Editing a nanobody against a TfoX/Sxy family protein

The target, a TfoX/Sxy family protein from Pseudomonadota: MSPSAEYVEYVLELLEPIGLLRTSRFFGGVGLYFNSIQFSMMMGNSLYFVVDETTRGKYEQAGMRPFSYMTKKRRIFVRKYFELPEDILTDSEQLRLWASEAIHVAGKTKKHNT

The starting nanobody: QVQLVESGGGLVQAGGSLRLSCVVSGSNFEKYVPGWYRQAPGKQRELVAAITRLGYTYYVDSVKGRFTISKDNAKKTVYLQMNSLKPEDTADYFCNLWDWVNSDREVWGQGTQVTVSS

Co-folded model of the target and the binder:
């Protein structure tokens, strides 16, 4: 489900201090890019950050779950993307740290492989 | 439909200054992220400067401290103040806008030439 324009603007206002961000359609939602690296997405009115095996634990301990969607047969979990805790989203210092981490993780997956 | 008209380019000696302007027609100027790109002969187009909706600025390293991007929402105009110009700044300069919430929606100007003589 696509995020509302108001939700996208809200998220961008909170994240713009980290640097120049671009948005693009990403499946049924909106992808967020820093230096051509997609580190985040919005699906519905929820914000997800890229994680890996070293960073996922703190999202899980905060009660966050991966993005998932239903198919005809079963629910598919996209473990690369975990929902950002609301208390992190509303804490500018923590948001910057968690966003920087997500950008670093996303860059390690060699998305820049041209 | 949004249209962009750049002006302010020209010939200048090294060490000089120029101010580029980009006048935007259409509504919702405040919903765009304006930027300036340049392309020198035989080179790829590169981002030079951008200014976000909240006023955060970005510059490529080679122009930091010399160039300043700004905008005037009331005049729907984007500026690039270029100081301490060098011959390597010689290029076509293009104004660009992209939609803040959907950057796939972008508009390009036709460009204005800047030539810096040594």
């Amino acid at each position: 489900m696509s995020p509302s324009a108001e939700y996208v603007e809200y998220v961008l206002e909170l994240l713009e201090p980290i640097g120049l961000l671009r948005t693009s359609r990403f499946f049924g939602g909106v992808g967020l890019y820093f230096n051509s690296i997609q580190f985040s997405m919005m699906m519905g009115n929820s914000l997800y950050f890229v994680v890996d095996e070293t960073t996922r634990g703190k999202y899980e301990q905060a009660g966050m779950r991966p993005f998932s969607y239903m198919t005809k047969k079963r629910r598919i979990f996209v473990r690369k993307y975990f929902e950002l805790p609301e208390d992190i989203l509303t804490d500018s210092e923590q948001l910057r740290l968690w966003a920087s981490e997500a950008i670093h993780v996303a860059g390690k997956t060699k998305k820049h492989n041209t | 439909q949004v249209q962009l008209v750049e002006s302010g380019g020209g010939l200048v000696q090294a060490g000089g200054s120029l101010r580029l302007s980009c006048v935007v027609s259409g509504s919702n100027f405040e919903k765009y992220v304006p930027g300036w790109y340049r392309q020198a002969p035989g080179k790829q187009r590169e981002l030079v400067a951008a200014i976000t909706r909240l006023g955060y600025t970005y510059y490529v390293d080679s122009v930091k401290g010399r160039f300043t991007i700004s905008k005037d929402n009331a005049k729907k105009t984007v500026y690039l103040q270029m100081n301490s110009l060098k011959p390597e700044d010689t290029a076509d300069y293009f104004c660009n806008l992209w939609d803040w919430v959907n950057s796939d929606r972008e508009v390009w100007g036709q460009g204005t030439q800047v030539t810096v003589s040594s």

The site combines an acidic helix (Glu9, Glu13 and Glu16, with Val8, Leu12 and Pro17), a loop carrying Leu20, and a strand that includes Arg22, Thr23 and Ser24. The binder's CDR2 meets the helix and loop, while CDR3 spans helix and strand. Numbering is sequential along each chain, not an antibody scheme. Here, residues numbered up to 30 are the target's and higher ones are the binder's.

All structures and binding changes are computed, and none is measured in the lab. Each variant is compared with the parent sequence, meaning the best design so far.

Binding under Lys31→Tyr, Trp100→Tyr and Ser103→Arg is predicted to be severely impaired, with no reliable pose. In the parent, Lys31 pairs with target Glu9, Trp100 lies against the helix, and Ser103 hydrogen-bonds to Thr23. Losing the salt bridge or crowding the strand could each be responsible.

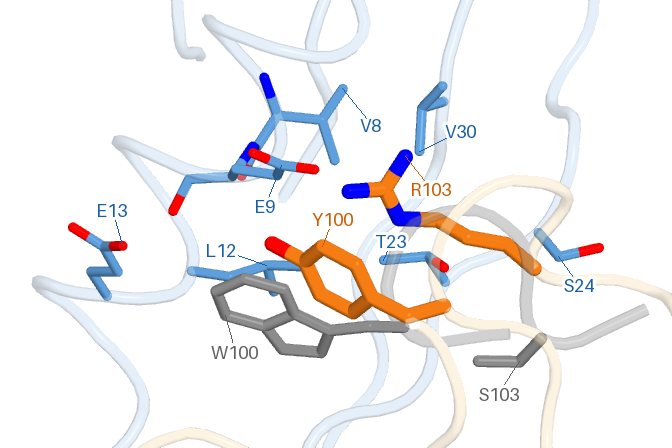
Trp100→Tyr and Ser103→Arg overlaid on the parent's pose near target Leu12, Glu13 and Thr23, with old side chains gray, new ones orange and target residues blue. Dashes in these pictures mark polar contacts in a single prediction; the text goes by what most predictions agree on, which may be fewer bonds.

The Arg53→Gly, Ser103→Asn form is predicted to grip far less tightly, and its position is uncertain. Glycine cannot keep Arg53's salt bridge to target Glu13, and asparagine may be too large for serine's place against Thr23.

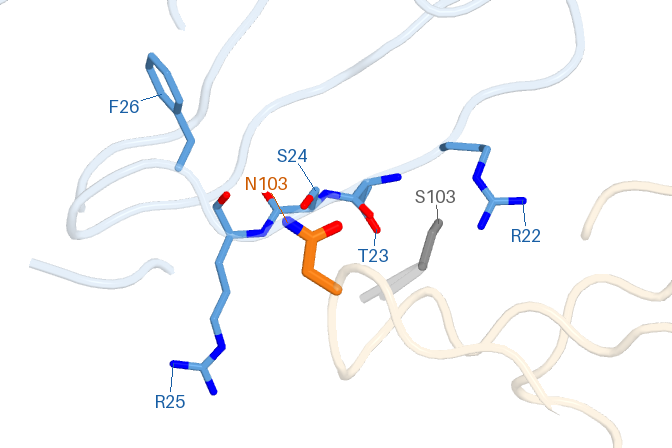
Ser103→Asn overlaid on the parent's pose beside target Arg22, Thr23 and Ser24.

If Thr52→Gly is applied, binding is expected to go up. Threonine packs and hydrogen-bonds against target Glu16, which glycine only grazes, and Arg53's salt bridge to Glu13 also goes. In exchange, the backbones of Arg53 and Tyr56 gain hydrogen bonds to Glu16. Removing the side chain probably lets the loop close around the carboxylate. This becomes the parent sequence.

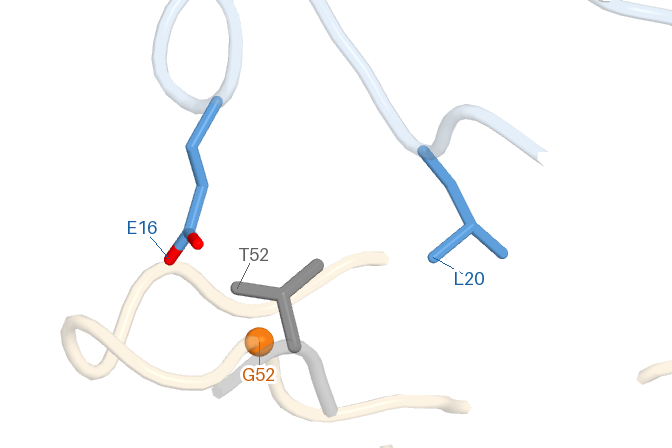
Thr52→Gly with target Glu16 and Leu20.

Predicted binding under Ala50→Asp and Tyr58→Ile is greatly impaired, and no convincing complex emerges. Both original residues rest on target Leu20, and Tyr58 also hydrogen-bonds to the Glu16 backbone. Aspartate would put charge against a hydrophobic patch, while isoleucine lacks tyrosine's reach and hydroxyl.

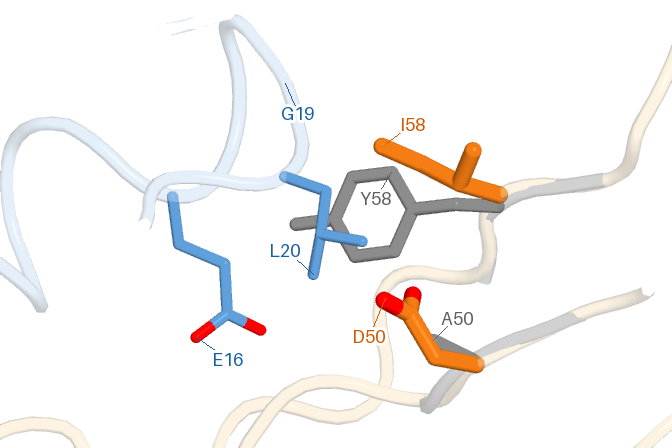
Ala50→Asp and Tyr58→Ile overlaid on the parent's pose near target Glu16, Gly19 and Leu20.

The Tyr56→Phe, Ser103→Asp, Asp104→Phe form has a far weaker predicted grip and no dependable pose. Phenylalanine could plausibly keep Tyr56's packing on target Pro17, so suspicion falls on the edits that disturb hydrogen bonding from Ser103 to Thr23 and from Asp104 to Ser24.

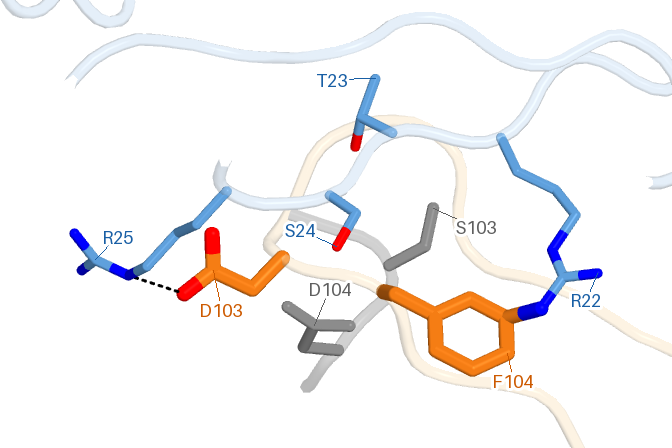
Ser103→Asp and Asp104→Phe beside target Arg22, Thr23 and Ser24.

If Trp98→Glu, Ser103→Asp and Asp104→Ser are applied, predicted binding drops sharply, again without a clear placement. The ring covering target Leu20 and Arg22 is removed, and both strand contacts change. Acids near Arg22 sound attractive, but they may not repay that disruption.

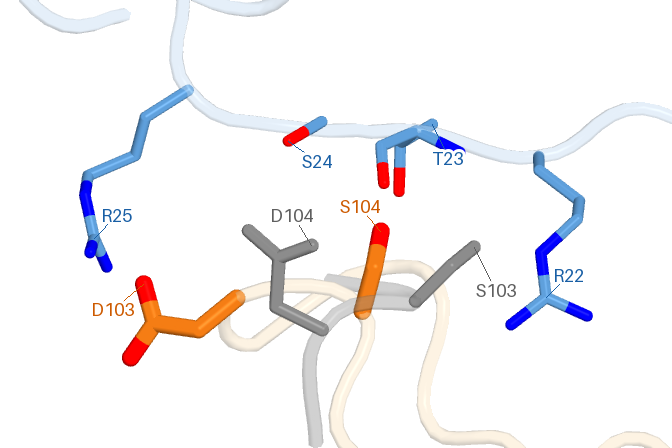
Ser103→Asp and Asp104→Ser overlaid on the parent's pose along target Arg22 to Arg25.

Binding under Ala50→Met and Leu54→Lys is predicted to be badly impaired, leaving the pose unresolved. Methionine may overfill the space by target Leu20. Lysine complements the helix's charge, but may replace Leu54's packing on Glu13 and Glu16 poorly.

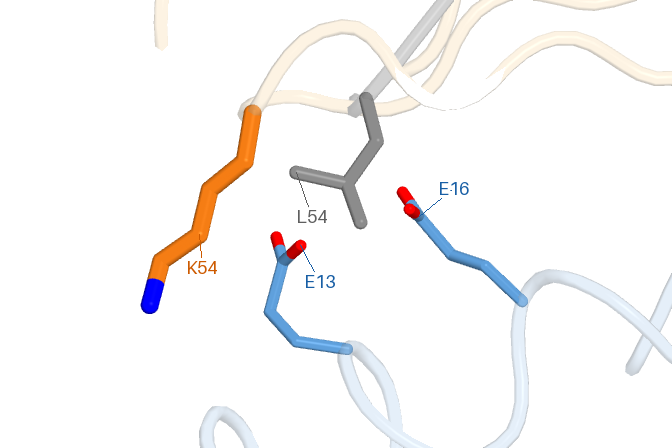
Leu54→Lys beside target Glu13 and Glu16.

The Gly52→Tyr, Tyr58→Lys, Val101→Ser form is predicted to hold much less tightly and cannot be placed reliably. It puts bulk back near target Glu16, removes the ring on Gly19 and Leu20, and makes the contact with Val8 polar. Any of these could be costly.

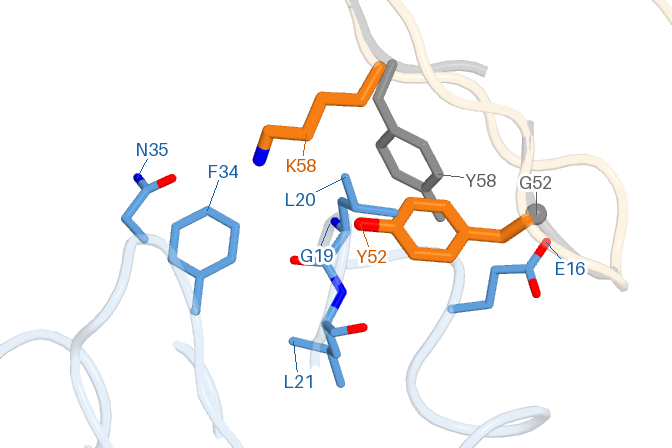
Gly52→Tyr and Tyr58→Lys overlaid on the parent's pose near target Glu16, Gly19 and Leu20.

If Val33→Thr, Ala50→Leu and Asp104→Leu are applied, binding is expected to fall steeply, with no trustworthy pose. Val33 only brushes target Leu20, so crowding at position 50 or the loss of Asp104's hydrogen bond to Ser24 seems more likely to matter.

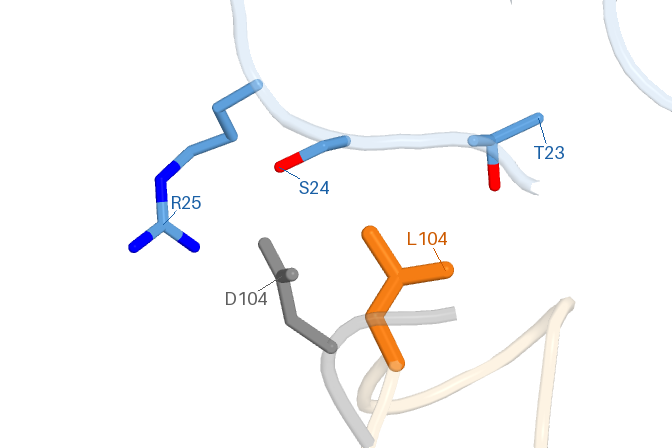
Asp104→Leu overlaid on the parent's pose beside target Thr23, Ser24 and Arg25.

Binding under Leu54→Phe and Trp100→Tyr is predicted to be improved. Phe54 keeps leucine's contacts and extends to target Glu9 and Leu12. Tyr100 gives up Glu13, stays on Leu12 and makes a backbone hydrogen bond to Thr23. The rings may share the helix surface better, though neither edit is tested alone. Both carry forward, suggesting that Tyr100 was not the main problem in the first variant.

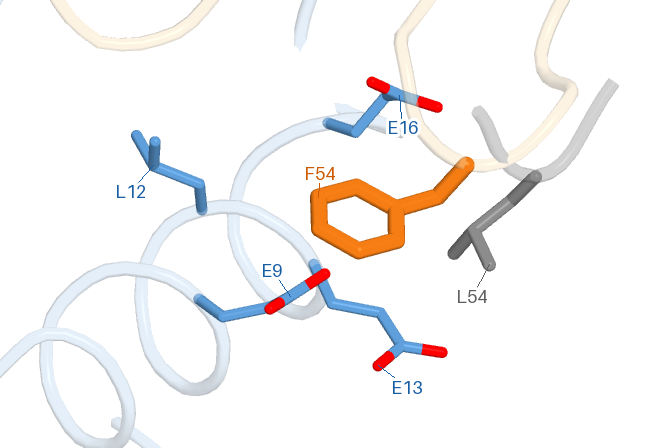
Leu54→Phe with target Glu9, Leu12, Glu13 and Glu16.

The Ala50→Tyr, Gly52→Ile, Gly55→Arg form is predicted to grip far more weakly, with no settled pose. Three tiny residues facing target Leu20 and Glu16 all grow, probably preventing CDR2's close approach.

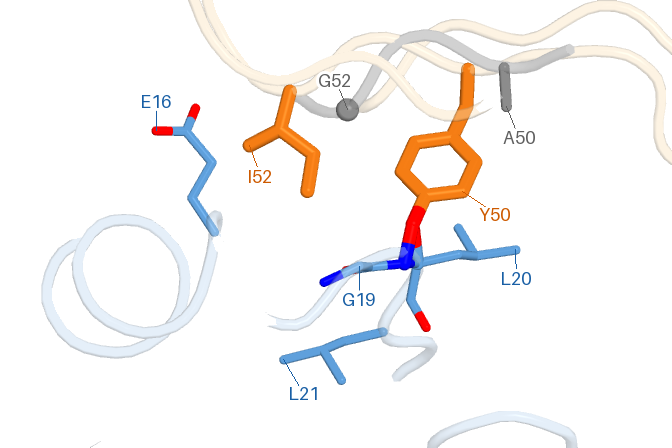
Ala50→Tyr and Gly52→Ile near target Glu16 and Leu20.

If Gly55→Ser, Tyr58→Asn and Glu106→Asp are applied, predicted binding goes down. Ser55 keeps the backbone bond to target Glu16, and Asp106 keeps the salt bridge to Arg22. Asn58, however, loses tyrosine's packing on Gly19 and Leu20 and its hydrogen bonds to the target backbone, while Phe54 slips off Glu9 and Leu12. Position 58 is the likeliest cause, though it is not isolated.

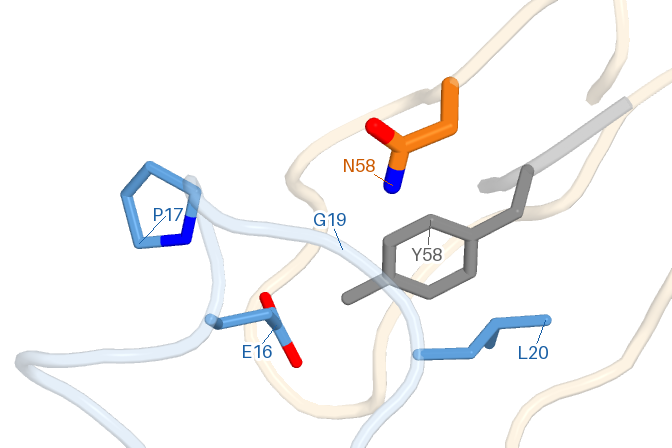
Tyr58→Asn with target Glu16, Pro17, Gly19 and Leu20.

Predicted binding under Tyr56→Asn, Trp98→Gln and Val101→Leu is improved. Asn56 keeps tyrosine's contacts and adds a side-chain hydrogen bond to target Glu16. Gln98 trades packing on Leu20 and Arg22 for a hydrogen bond to Arg22, which also gains a salt bridge from Asp104. Leu101 reaches Val30. Polar groups meeting charges, and leucine meeting valine, plausibly outweigh the lost packing. All three edits enter the parent sequence.

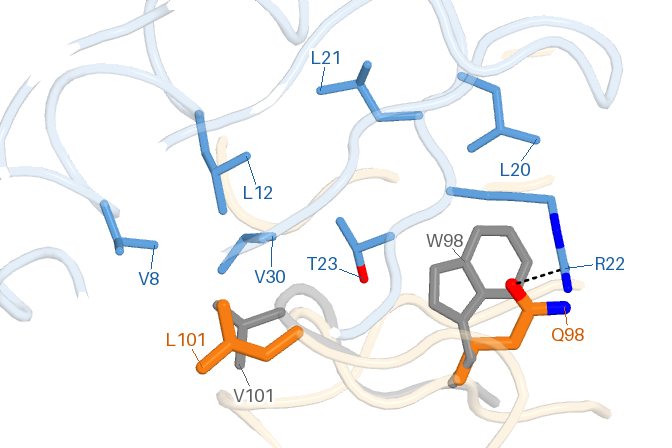
Trp98→Gln and Val101→Leu with target Leu20, Arg22, Thr23 and Val30.

The Arg53→Asn, Phe54→Asn, Gln98→Phe form has a much looser predicted grip, and its docking is uncertain. It removes Arg53's salt bridge, now to target Glu9, along with the ring on Leu12 and the side-chain hydrogen bond to Arg22. Their separate costs are unknown.

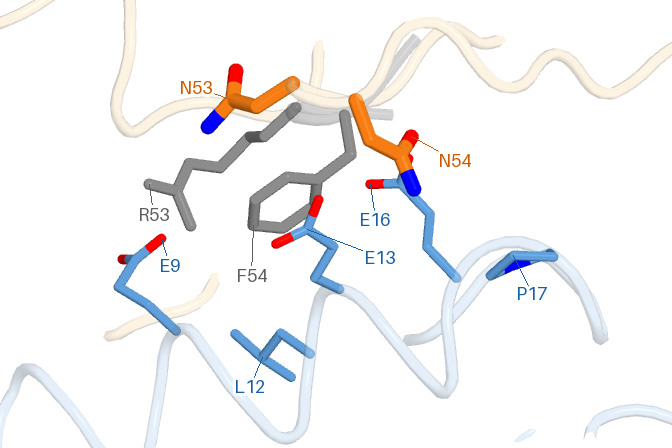
Arg53→Asn and Phe54→Asn overlaid on the parent's pose near target Glu9, Leu12, Glu13 and Glu16.

If Val33→Met, Tyr100→Ser and Leu101→Asn are applied, binding is expected to go down a long way. Met33 gains packing on target Leu20, and both CDR3 positions keep their backbone bonds to Thr23. But Ser100 leaves Leu12, and Asn101 touches Val8 instead of Val30, suggesting that those bonds need hydrophobic support.

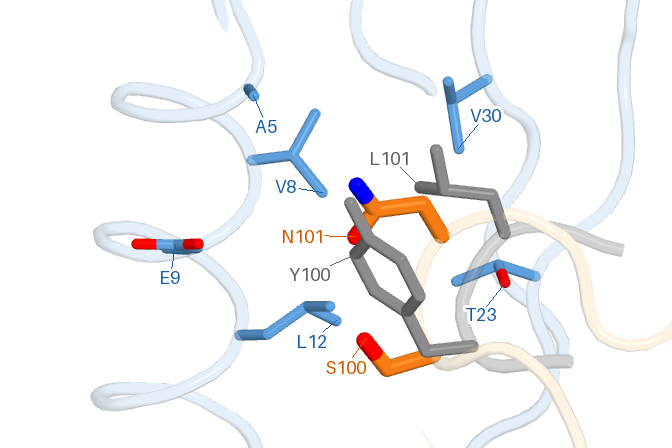
Tyr100→Ser and Leu101→Asn with target Val8, Leu12, Thr23 and Val30.

Binding under Leu101→Val is predicted to be impaired. This reversion shows that leucine contributes in the current background. The contacts do not explain why, since valine still meets target Thr23 and Val30 and adds Arg25. The longer side chain may simply fit better.

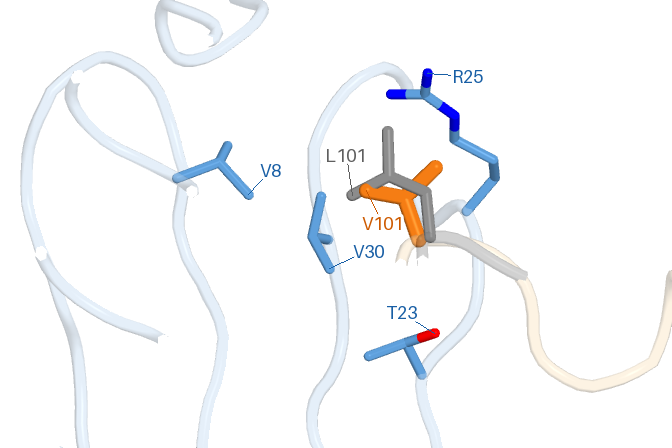
Leu101→Val with target Val8, Thr23, Arg25 and Val30.

The Gly55→Tyr form is predicted to grip far less tightly. Tyr55 finds no lasting contact, the backbone bonds from positions 53, 54 and 55 to target Glu16 disappear, and Ala50 leaves Leu20. New contacts elsewhere do not compensate. Since serine keeps the bond at position 55, the bulky ring probably distorts the loop.

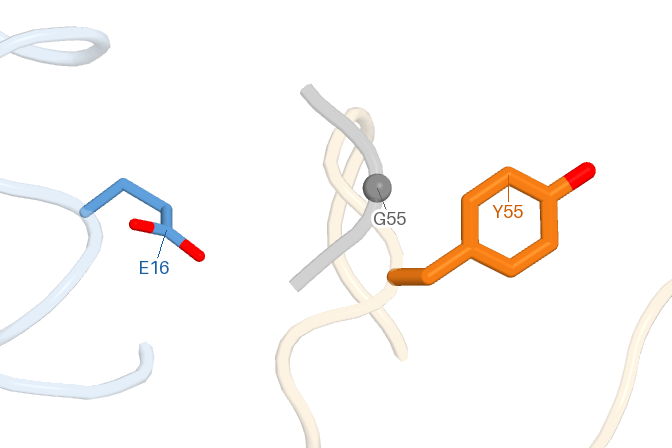
Gly55→Tyr beside target Glu16.

If Ser103→Val is applied, predicted binding plummets and no credible pose remains. Serine packs on target Arg22 and bonds to the Thr23 backbone through both its main chain and its hydroxyl. Valine lacks that hydroxyl and adds branching. A snug site tailored to serine would also fit the poor showing of variants carrying arginine, asparagine or aspartate here.

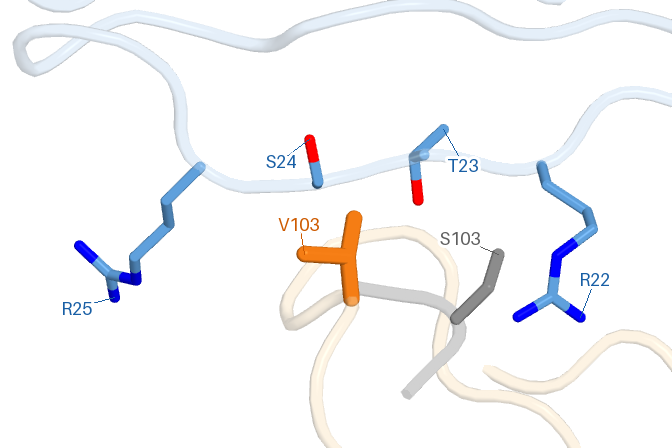
Ser103→Val overlaid on the parent's pose along target Arg22 to Arg25.

The best design carries Thr52→Gly, Leu54→Phe, Tyr56→Asn, Trp98→Gln, Trp100→Tyr and Val101→Leu. It has a confidently modelled interface and is predicted to bind far better than the start.

Its sequence: QVQLVESGGGLVQAGGSLRLSCVVSGSNFEKYVPGWYRQAPGKQRELVAAIGRFGNTYYVDSVKGRFTISKDNAKKTVYLQMNSLKPEDTADYFCNLQDYLNSDREVWGQGTQVTVSS

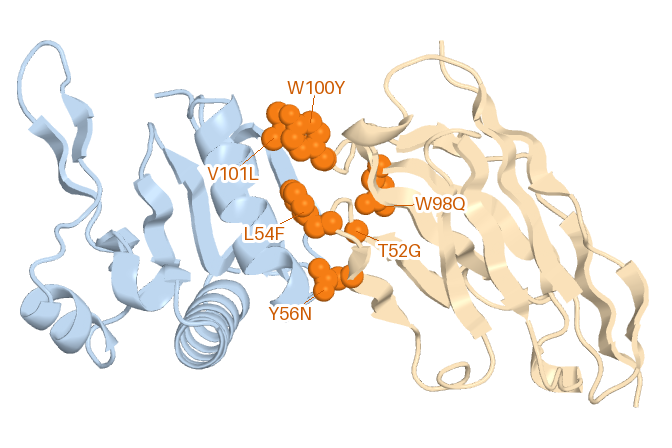
The final complex, with the target pale blue, the binder pale orange and side chains that differ from the start as orange spheres.

The predictions favor a binder that grips two anchors. One is target Glu16, held by the backbone of binder residues 53 to 56 and the Asn56 side chain, with glycines at 52 and 55 apparently making room. The other is the Thr23 strand, bonded by binder residues 100 to 103, with serine at 103.

Around these, the favored designs put aromatic rings at 54 and 100 against target Leu12, leucine at 101 against Val30, and Ala50 and Tyr58 against Leu20. Arg53 pairs with Glu9, while Gln98 and Asp104 engage Arg22. Several of these preferences rest on combined edits, so they are less certain individually.

The predictions argue most directly against bulk at 55, replacing Ser103, restoring threonine at 52 and shortening Leu101. More tentatively, they disfavor enlarging Ala50 or exchanging the hydrophobic side chains at 54, 58, 100 and 101 for small polar ones.